# Substitutions in a minibinder against a tube anemone toxin candidate

The starting design is a 78-residue minibinder that lays its second and third helices across the strands and loops of its target, the toxin candidate TRINITY_DN17816_c0_g1_i1.p1 from Ceriantharia. All structures and outcomes here come from computation, not experiment.

Target sequence, possibly one domain of the protein: MERLYTLLLLLKMVLSFQDKSKESCVSRCCCCDAGWVEFRGFCYYFSTTVAGSWVSARKTCLSQGSDLTSVHSLEEQDFLNDWMERINESFGTAYFWNGATDKKKEGSFKWCDKTSWGYTNWLENEPNEYGEENCVEMYSSGKWNDLNCFSPGHRYICKK

Starting binder: MRFDLPERNKKLFKEVIRKFIYESGFEASDNPAADYEALYLFARPYLSEDDTMKFNTLLKRANRLGMSVYDLYEELSQ

The two are predicted to dock like this:
């Protein structure tokens, strides 16, 4: 009687620990690499250095198992803005590439990570290209501007 | 004038364009869009982010109107 009751209590404790461990694993989304920032199940890298072009920035993101960031909501854009502002305060002002480009078809922007196009945060009267092969820079306010993909001197944001 | 600019912005942007034309070694190319992009990138260190956004809008409008960088400078110099 007492021995069986003790076994049932131990089993109940073990099952309780399994449930907590299971819930902790699901809520434990801090699996991002060192130097990456977690937001809503994704990991983001904000460069402190500048790239020679959008193409070189993308290549760096791909080498890290990621791509240039897509942006799918105001909440995601606000998260990016806060971190872009922190980086610029610490390392000097530069603007950031995101993953938007019309390189395949002029005037038809898509995310290079192949996620759905929808949310936009264009600066008033944008997109309004200088020329062909446009990519998208973000100001620290989060507004988007289209610019030639080979323009130098931009930071970038990787997402995985 | 083709552009409705506050006098502060007109003065500021005129001075930055003057620096680009006369102090950066600028030579007009066969590609006005590339000339305006070079000016945009040149200007950033001299402008706040807010002024940079406004300048970008001005340059893109001038490019769509078929204006050279010199035409824009003359327009702002009136």
């Amino acid at each position: 009687m007492e021995r069986l009751y003790t076994l049932l209590l131990l089993l109940k404790m073990v099952l309780s620990f399994q449930d907590k461990s299971k819930e902790s694993c699901v809520s434990r989304c801090c699996c991002c690499d060192a130097g990456w920032v977690e937001f809503r199940g994704f990991c983001y890298y904000f460069s402190t250095t500048v790239a020679g072009s959008w193409v070189s920035a993308r290549k760096t993101c791909l080498s890290q198992g990621s791509d240039l960031t897509s942006v799918h909501s105001l909440e995601e854009q606000d998260f990016l803005n806060d971190w872009m502002e922190r980086i610029n305060e610490s390392f000097g002002t530069a603007y950031f590439w995101n993953g938007a480009t019309d390189k395949k078809k002029e005037g038809s922007f898509k995310w290079c990570d192949k996620t759905s196009w929808g949310y936009t945060n264009w600066l008033e009267n944008e997109p309004n290209e200088y020329g062909e092969e446009n990519c998208v820079e973000m100001y620290s306010s989060g507004k988007w501007n289209d610019l030639n993909c080979f323009s130098p001197g931009h930071r970038y944001i990787c997402k995985k | 004038m083709r552009f409705d600019l506050p006098e502060r912005n007109k003065k500021l942007f005129k001075e930055v364009i003057r620096k680009f034309i006369y102090e950066s070694g600028f030579e007009a190319s066969d590609n006005p869009a590339a000339d305006y992009e070079a000016l945009y990138l040149f200007a950033r260190p001299y402008l706040s982010e807010d002024d940079t956004m406004k300048f970008n809008t001005l340059l893109k409008r001038a490019n769509r109107l078929g204006m050279s960088v010199y035409d824009l400078y003359e327009e702002l110099s009136q």

From helix 2, the binder's Tyr40 and Arg44 reach target Glu137. Helix 3 runs from Glu49, beside target Ser140, to Arg64, beside target Asn128, and both helices touch target Tyr130. Each design is built on and compared with the best so far, called the parent sequence.

## Y36F

Binder Tyr36, in helix 2, rests against target Tyr130. After Y36F, the binder is predicted to bind as before, and the parent sequence stays.

Phe36 has no steady contact with the target, which suggests that the hydroxyl and the original contact add little here.

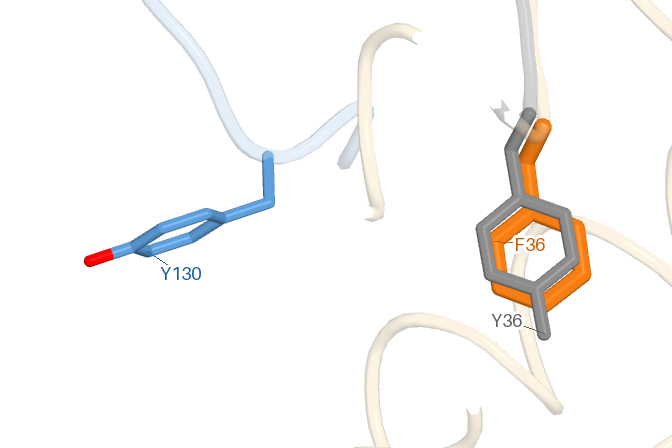
Y36F beside target Tyr130, with the old side chain in gray, the new one in orange and the target in blue. Each close-up shows one of several predicted models, with close polar atoms joined by dashes; only those that persist from model to model count as bonds in the text.

## E49L, T52I and L59V

In helix 3, Glu49 touches target Tyr95 and Tyr139 and hydrogen-bonds to Ser140 and Ser141. Binder Thr52 meets target Tyr95, and Leu59 meets Tyr130. Computed against the parent sequence, E49L with T52I and L59V is strongly negative for binding.

Leu49 keeps only target Tyr139, Ile52 grazes Tyr95 and Tyr139, and Val59 has no lasting partner. Leucine cannot replace glutamate's hydrogen bonds, a plausible cause, though the substitutions are not separated.

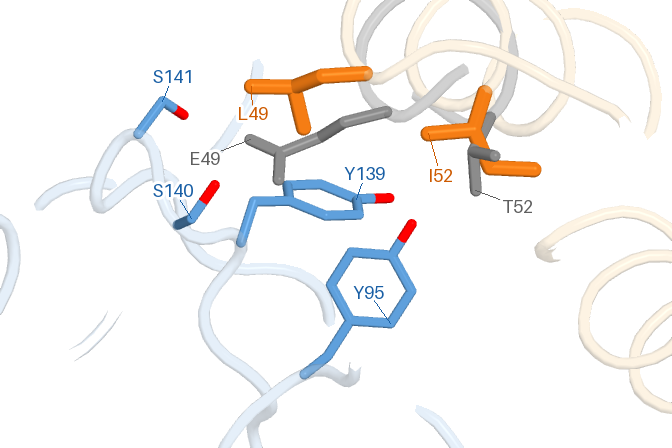
E49L and T52I near target Tyr95, Tyr139, Ser140 and Ser141.

## M53Y

Binder Met53, in helix 3, lies against target Leu123 and Tyr139. If M53Y is engineered in, the target is expected to find this binder a looser partner.

Tyr53 keeps both neighbors, while binder Thr52 gains target Tyr139 and binder Leu59 loses Tyr130. These contacts do not clearly explain the decline. Flexible methionine may simply fit better than a rigid ring.

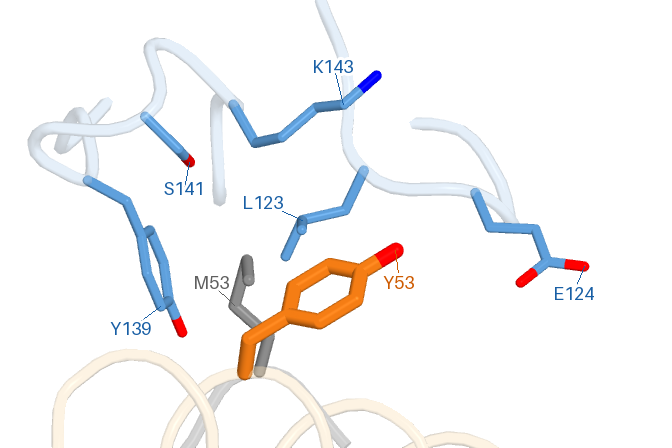
M53Y among target Leu123, Tyr139 and Lys143.

## E37D

Binder Glu37, in helix 2, touches target Tyr130 and Leu147 and hydrogen-bonds to Ser151 and the Asn148 backbone. Predicted binding with E37D holds, and the parent sequence is retained.

The shorter aspartate gives up those contacts and sits near the like charge of target Glu129. Since this costs so little, Glu37 probably contributes less than its contacts imply.

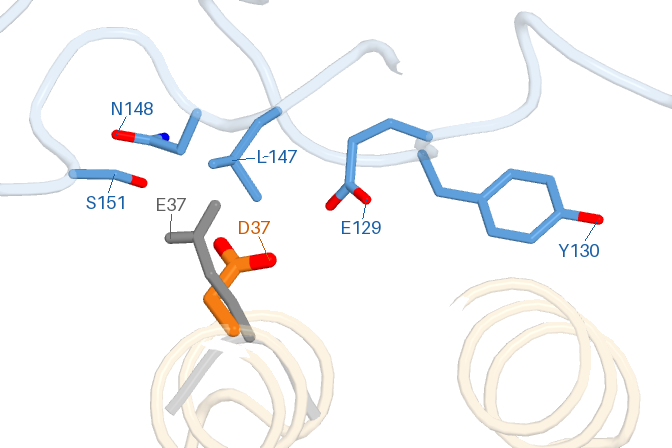
E37D with target Glu129, Tyr130, Leu147, Asn148 and Ser151.

## A33F, L59E and K60I

Ala33 in helix 2 and Leu59 in helix 3 both touch target Tyr130. Binder Lys60 forms salt bridges with target Glu126 and Asp146 and hydrogen-bonds to Asn128, Asn145 and Asp146. After A33F, L59E and K60I, the binder is predicted to bind more loosely.

Phe33 still meets target Tyr130, Glu59 has no steady partner, and Ile60 touches only Asn125. Removing a positive charge from an acidic site may be responsible, but the other substitutions could share the blame.

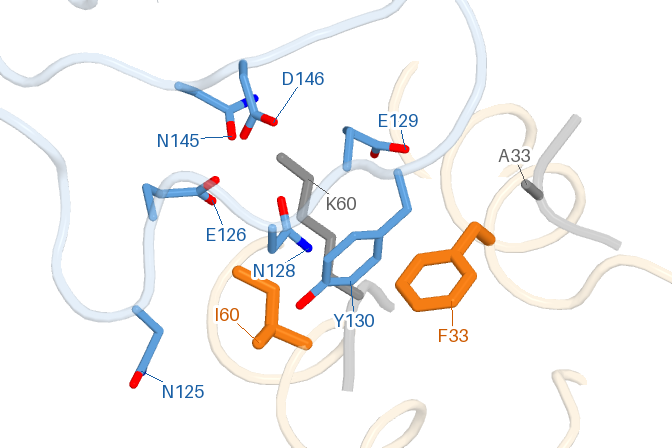
K60I and A33F near target Asn125, Glu126, Tyr130 and Asp146.

## L41Y

Binder Leu41, in helix 2, only brushes target Leu147, Ser151 and Pro152. Against the parent sequence, the computed effect of L41Y on binding is strongly negative.

Tyr41 settles against target Pro152, while binder Glu37 loses its packing with Asn148 and its bond to Ser151. E37D shed those harmlessly, so they are a weak explanation. The ring may be too bulky for this edge.

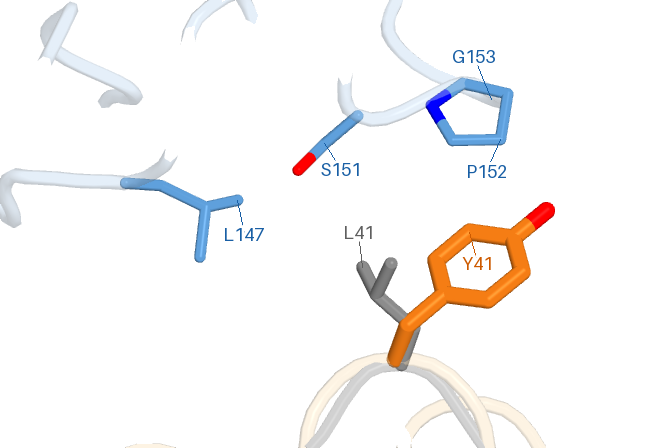
L41Y beside target Leu147, Ser151, Pro152 and Gly153.

## R44L, E49S and N56G

Arg44, in helix 2, pairs with target Glu137, leans on Tyr95 and hydrogen-bonds to His154. In helix 3, Glu49 bonds to target Ser140 and Ser141, and Asn56 to target Glu126, Tyr130 and Asn145. With R44L, E49S and N56G built in, the target is predicted to find the binder a far looser partner.

The complex can no longer be modelled reliably, so new contacts are unknown. Losing polar links on both helices may be too much, and glycine could also destabilize helix 3.

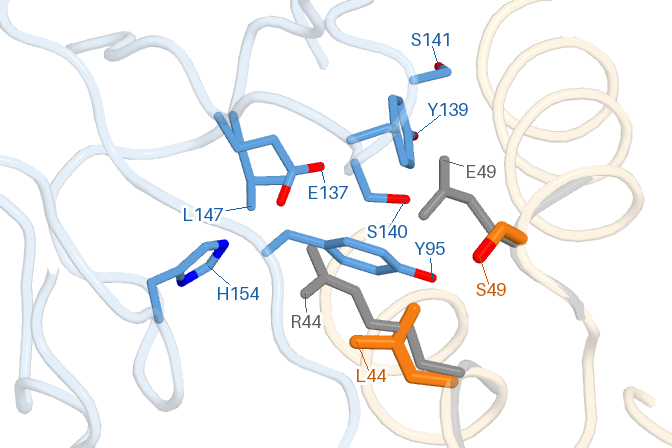
E49S and R44L laid onto the parent's pose, near target Tyr95, Glu137, Ser140 and His154.

## T57I

Binder Thr57, in helix 3, makes only glancing contact with target Leu123 and Asn125. Predicted binding with T57I improves, and this design becomes the parent sequence.

Ile57 nestles against target Leu123 and Glu124, and neighboring binder Asn56 gains contact with Leu123 and a hydrogen bond to Tyr139. A larger, nonpolar side chain probably covers the target's leucine better than threonine can.

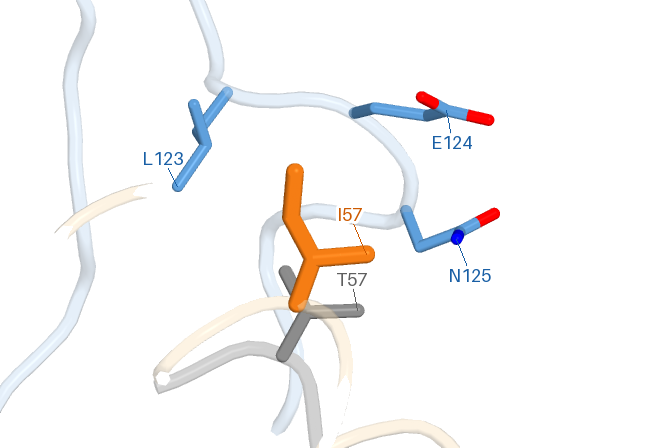
T57I beside target Leu123, Glu124 and Asn125.

## Y36F again

In the new parent sequence, binder Tyr36 still leans on target Tyr130. After Y36F, the binder is expected to bind about as well as before, and the substitution is not kept.

Phe36 again lacks a steady contact, and binder Asn56 loses its bond to target Tyr130. The hydroxyl appears dispensable in both backgrounds.

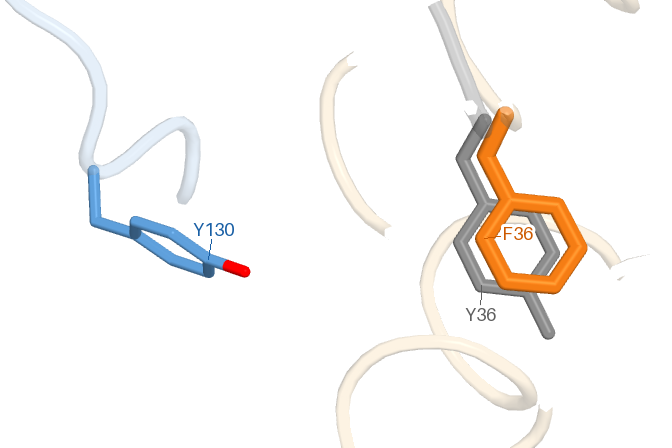
Y36F next to target Tyr130.

## N63F

Binder Asn63, in helix 3, now just skims target Asn128 and Glu129. Computed against the parent sequence, N63F is flat for binding, and this design is set aside.

Phe63 reaches target Tyr130, but binder Glu37 and Asn56 lose their contacts with that residue. The gain and the losses may cancel.

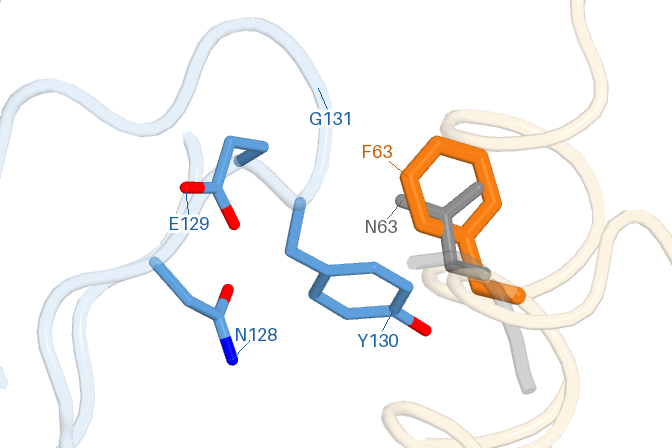
N63F near target Asn128, Glu129, Tyr130 and Gly131.

## L41K

Binder Leu41 sits at the fringe of target Leu147 and Ser151. If L41K is introduced, the target is expected to find the binder a looser partner.

Lys41 hydrogen-bonds to target Ser151, and binder Arg64 slips off Asn125. The new bond may not repay the cost of drawing a charged group partly out of water.

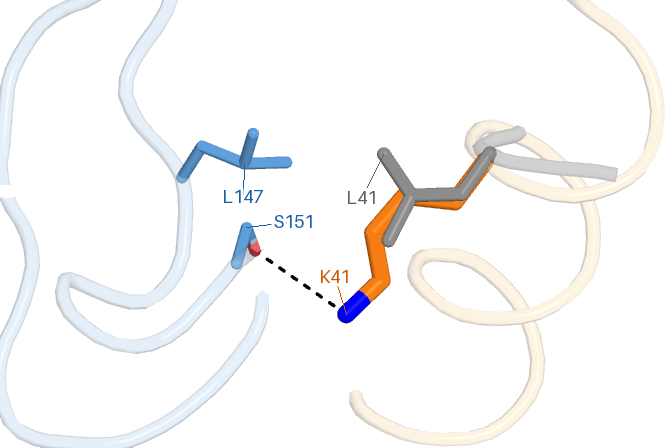
L41K beside target Leu147 and Ser151.

## E37T, N56I and N63F

Binder Glu37 contacts target Tyr130, Leu147 and Asn148. Binder Asn56 touches target Leu123 and hydrogen-bonds to Tyr130, Tyr139 and Asn145, while Asn63 hardly reaches the target. Predicted binding with E37T, N56I and N63F improves greatly, and all three join T57I in the parent sequence.

Ile56 and Phe63 both press against target Tyr130, Thr37 makes only faint contact, and binder Thr52 regains target Tyr95. Nonpolar neighbors plausibly suit the Tyr130 ring better than polar ones. N63F alone was neutral, so the gain seems to need at least one of the other substitutions.

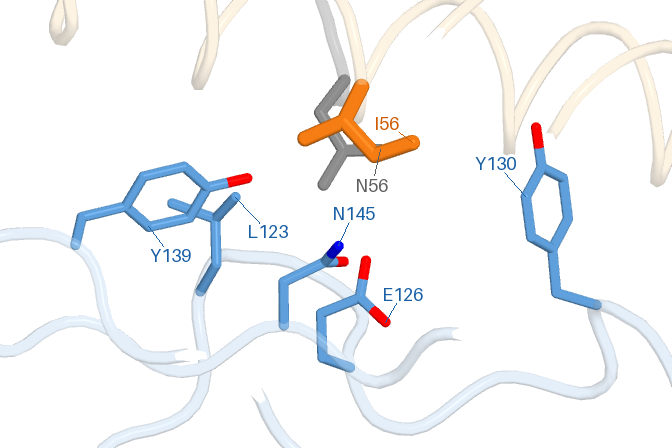
N56I among target Leu123, Glu126, Tyr130, Tyr139 and Asn145.

## Y40F, M53I and K60R

Tyr40, in helix 2, hydrogen-bonds to target Glu137 and Tyr139. Binder Met53 touches target Leu123, Tyr139 and Lys143, and binder Lys60 bonds to Asn145 and Asp146. After Y40F, M53I and K60R, the binder is predicted to bind far more loosely.

No trustworthy bound arrangement emerges. Phenylalanine lacks the bonding hydroxyl, isoleucine branches near the backbone, and arginine has a broader charged tip, so any of them could disturb the fit.

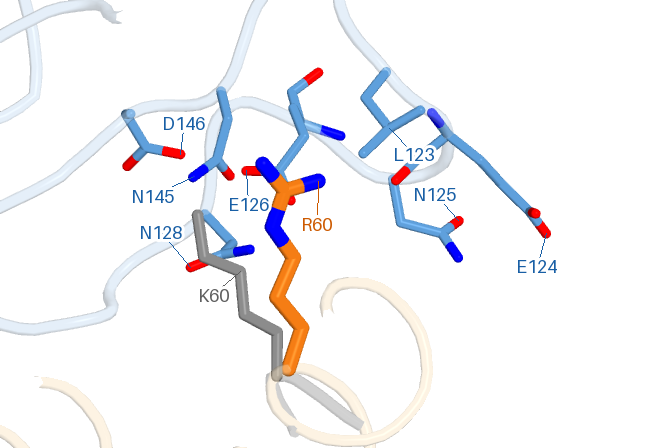
K60R laid onto the parent's pose, near target Glu126, Asn128, Asn145 and Asp146.

## L41K again

Binder Leu41 now rests directly against target Ser151. Compared with this parent sequence, L41K is computed to be strongly negative for binding.

Lys41 bonds to the backbone of target Pro152, and binder Arg44 loses its bond to His154. Lysine and tyrosine are both longer and more polar than leucine, so this spot may prefer a modest nonpolar side chain.

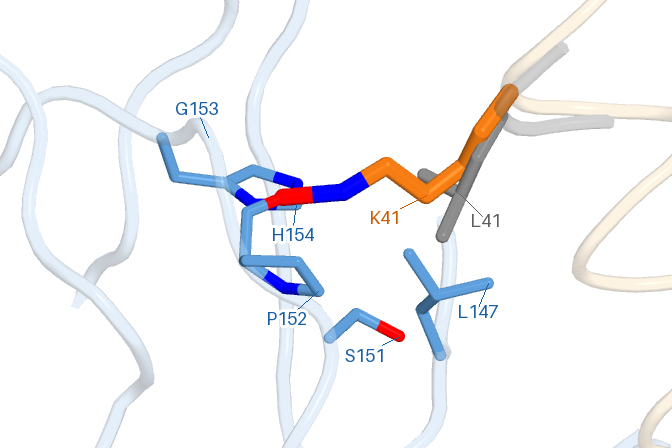
L41K with target Leu147, Ser151, Pro152 and His154.

## K60Y

Binder Lys60 runs along target Asn128 and Tyr130, hydrogen-bonds to Asn145 and the Asp146 backbone, and pairs with the charge of Asp146. If K60Y is engineered in, the target is predicted to find the binder a much looser partner.

The binder's placement becomes too uncertain to read contacts from. This design isolates position 60 and suggests that a bulky, neutral ring cannot stand in for lysine's slender reach and charge.

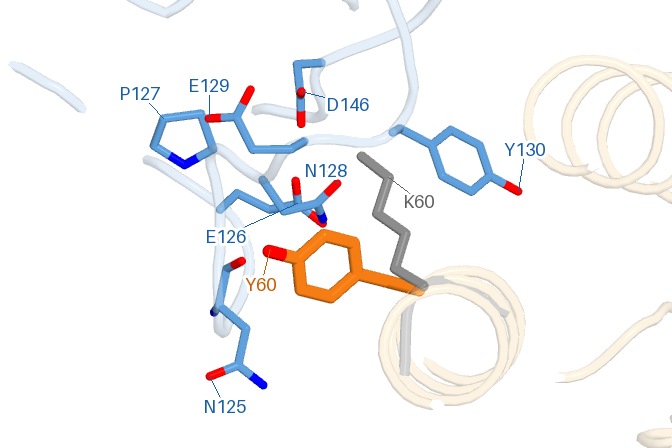
K60Y laid onto the parent's pose, near target Glu126, Asn128, Tyr130 and Asp146.

## R44K, E49Q and F63I

Binder Arg44 engages target Tyr95, Glu137 and His154, Glu49 bonds to target Ser140 and Ser141, and Phe63 lies against target Tyr130. Modelled binding with R44K, E49Q and F63I worsens sharply.

Lys44 and Ile63 keep the same partners. Gln49 adds target Thr93 but loses the Ser141 backbone bond, while binder Ile56 and Ile57 lose target Tyr130 and Glu124, respectively. Small shifts may add up, though the contacts explain the size of the drop poorly.

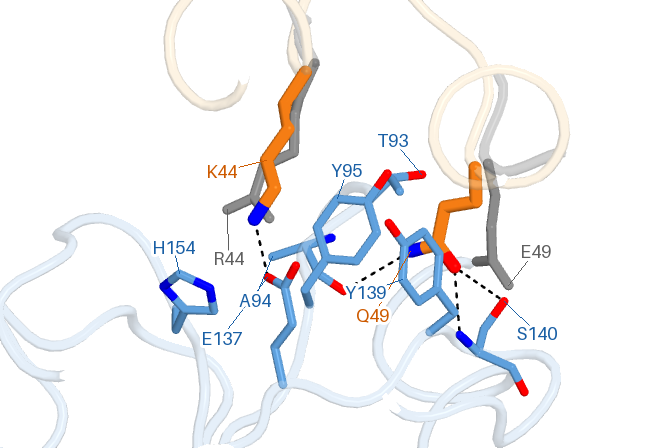
E49Q and R44K near target Tyr95, Glu137, Tyr139, Ser140 and His154.

## F63E

Binder Phe63 sits against the ring of target Tyr130. After F63E, the binder is expected to bind more loosely.

Glu63 finds no steady partner. Lost ring packing is a likely cause, and the negative charge of nearby target Glu129 may add repulsion.

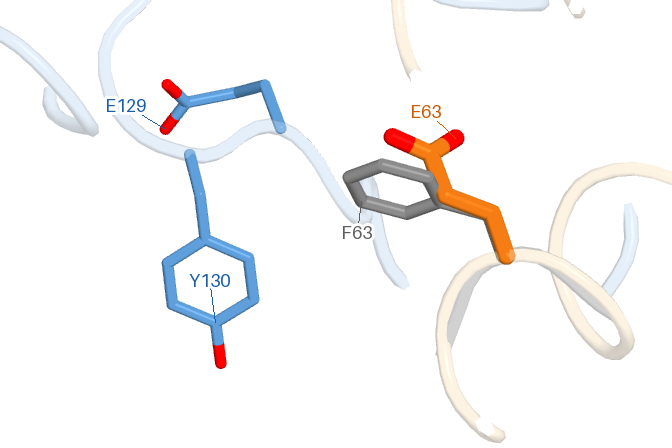
F63E beside target Glu129 and Tyr130.

## The final design

The best design carries E37T, N56I, T57I and N63F. It is predicted to bind far better than the starting design, with a confidently modelled interface.

Final binder: MRFDLPERNKKLFKEVIRKFIYESGFEASDNPAADYTALYLFARPYLSEDDTMKFIILLKRAFRLGMSVYDLYEELSQ

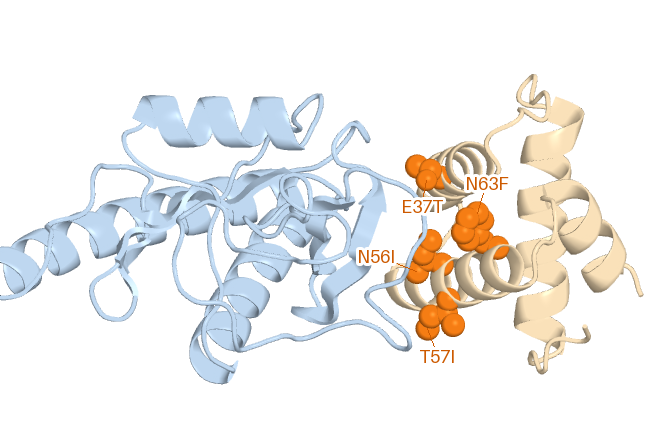
The final complex, with the target in pale blue, the binder in pale orange and the side chains changed by E37T, N56I, T57I and N63F as orange spheres.

## What this target wants

The predictions favor nonpolar side chains along helix 3: Ile57 against target Leu123, flexible Met53 against target Leu123 and Tyr139, and Ile56 and Phe63 around target Tyr130. Ile57 helps on its own, whereas the benefit of Ile56 and Phe63 appears together with Thr37.

They also favor keeping the polar anchors. The clearest is binder Lys60, paired with target Asp146. Binder Tyr40 and Arg44 at target Glu137, and binder Glu49 at target Ser140 and Ser141, look important too, though they were only changed in combinations. Binder positions 36 and 37 seem more tolerant.

The predictions argue against tyrosine at binder positions 41, 53 or 60, lysine in place of Leu41, and glutamate at position 63. They also discourage changing several interface anchors at once, even to chemically similar residues.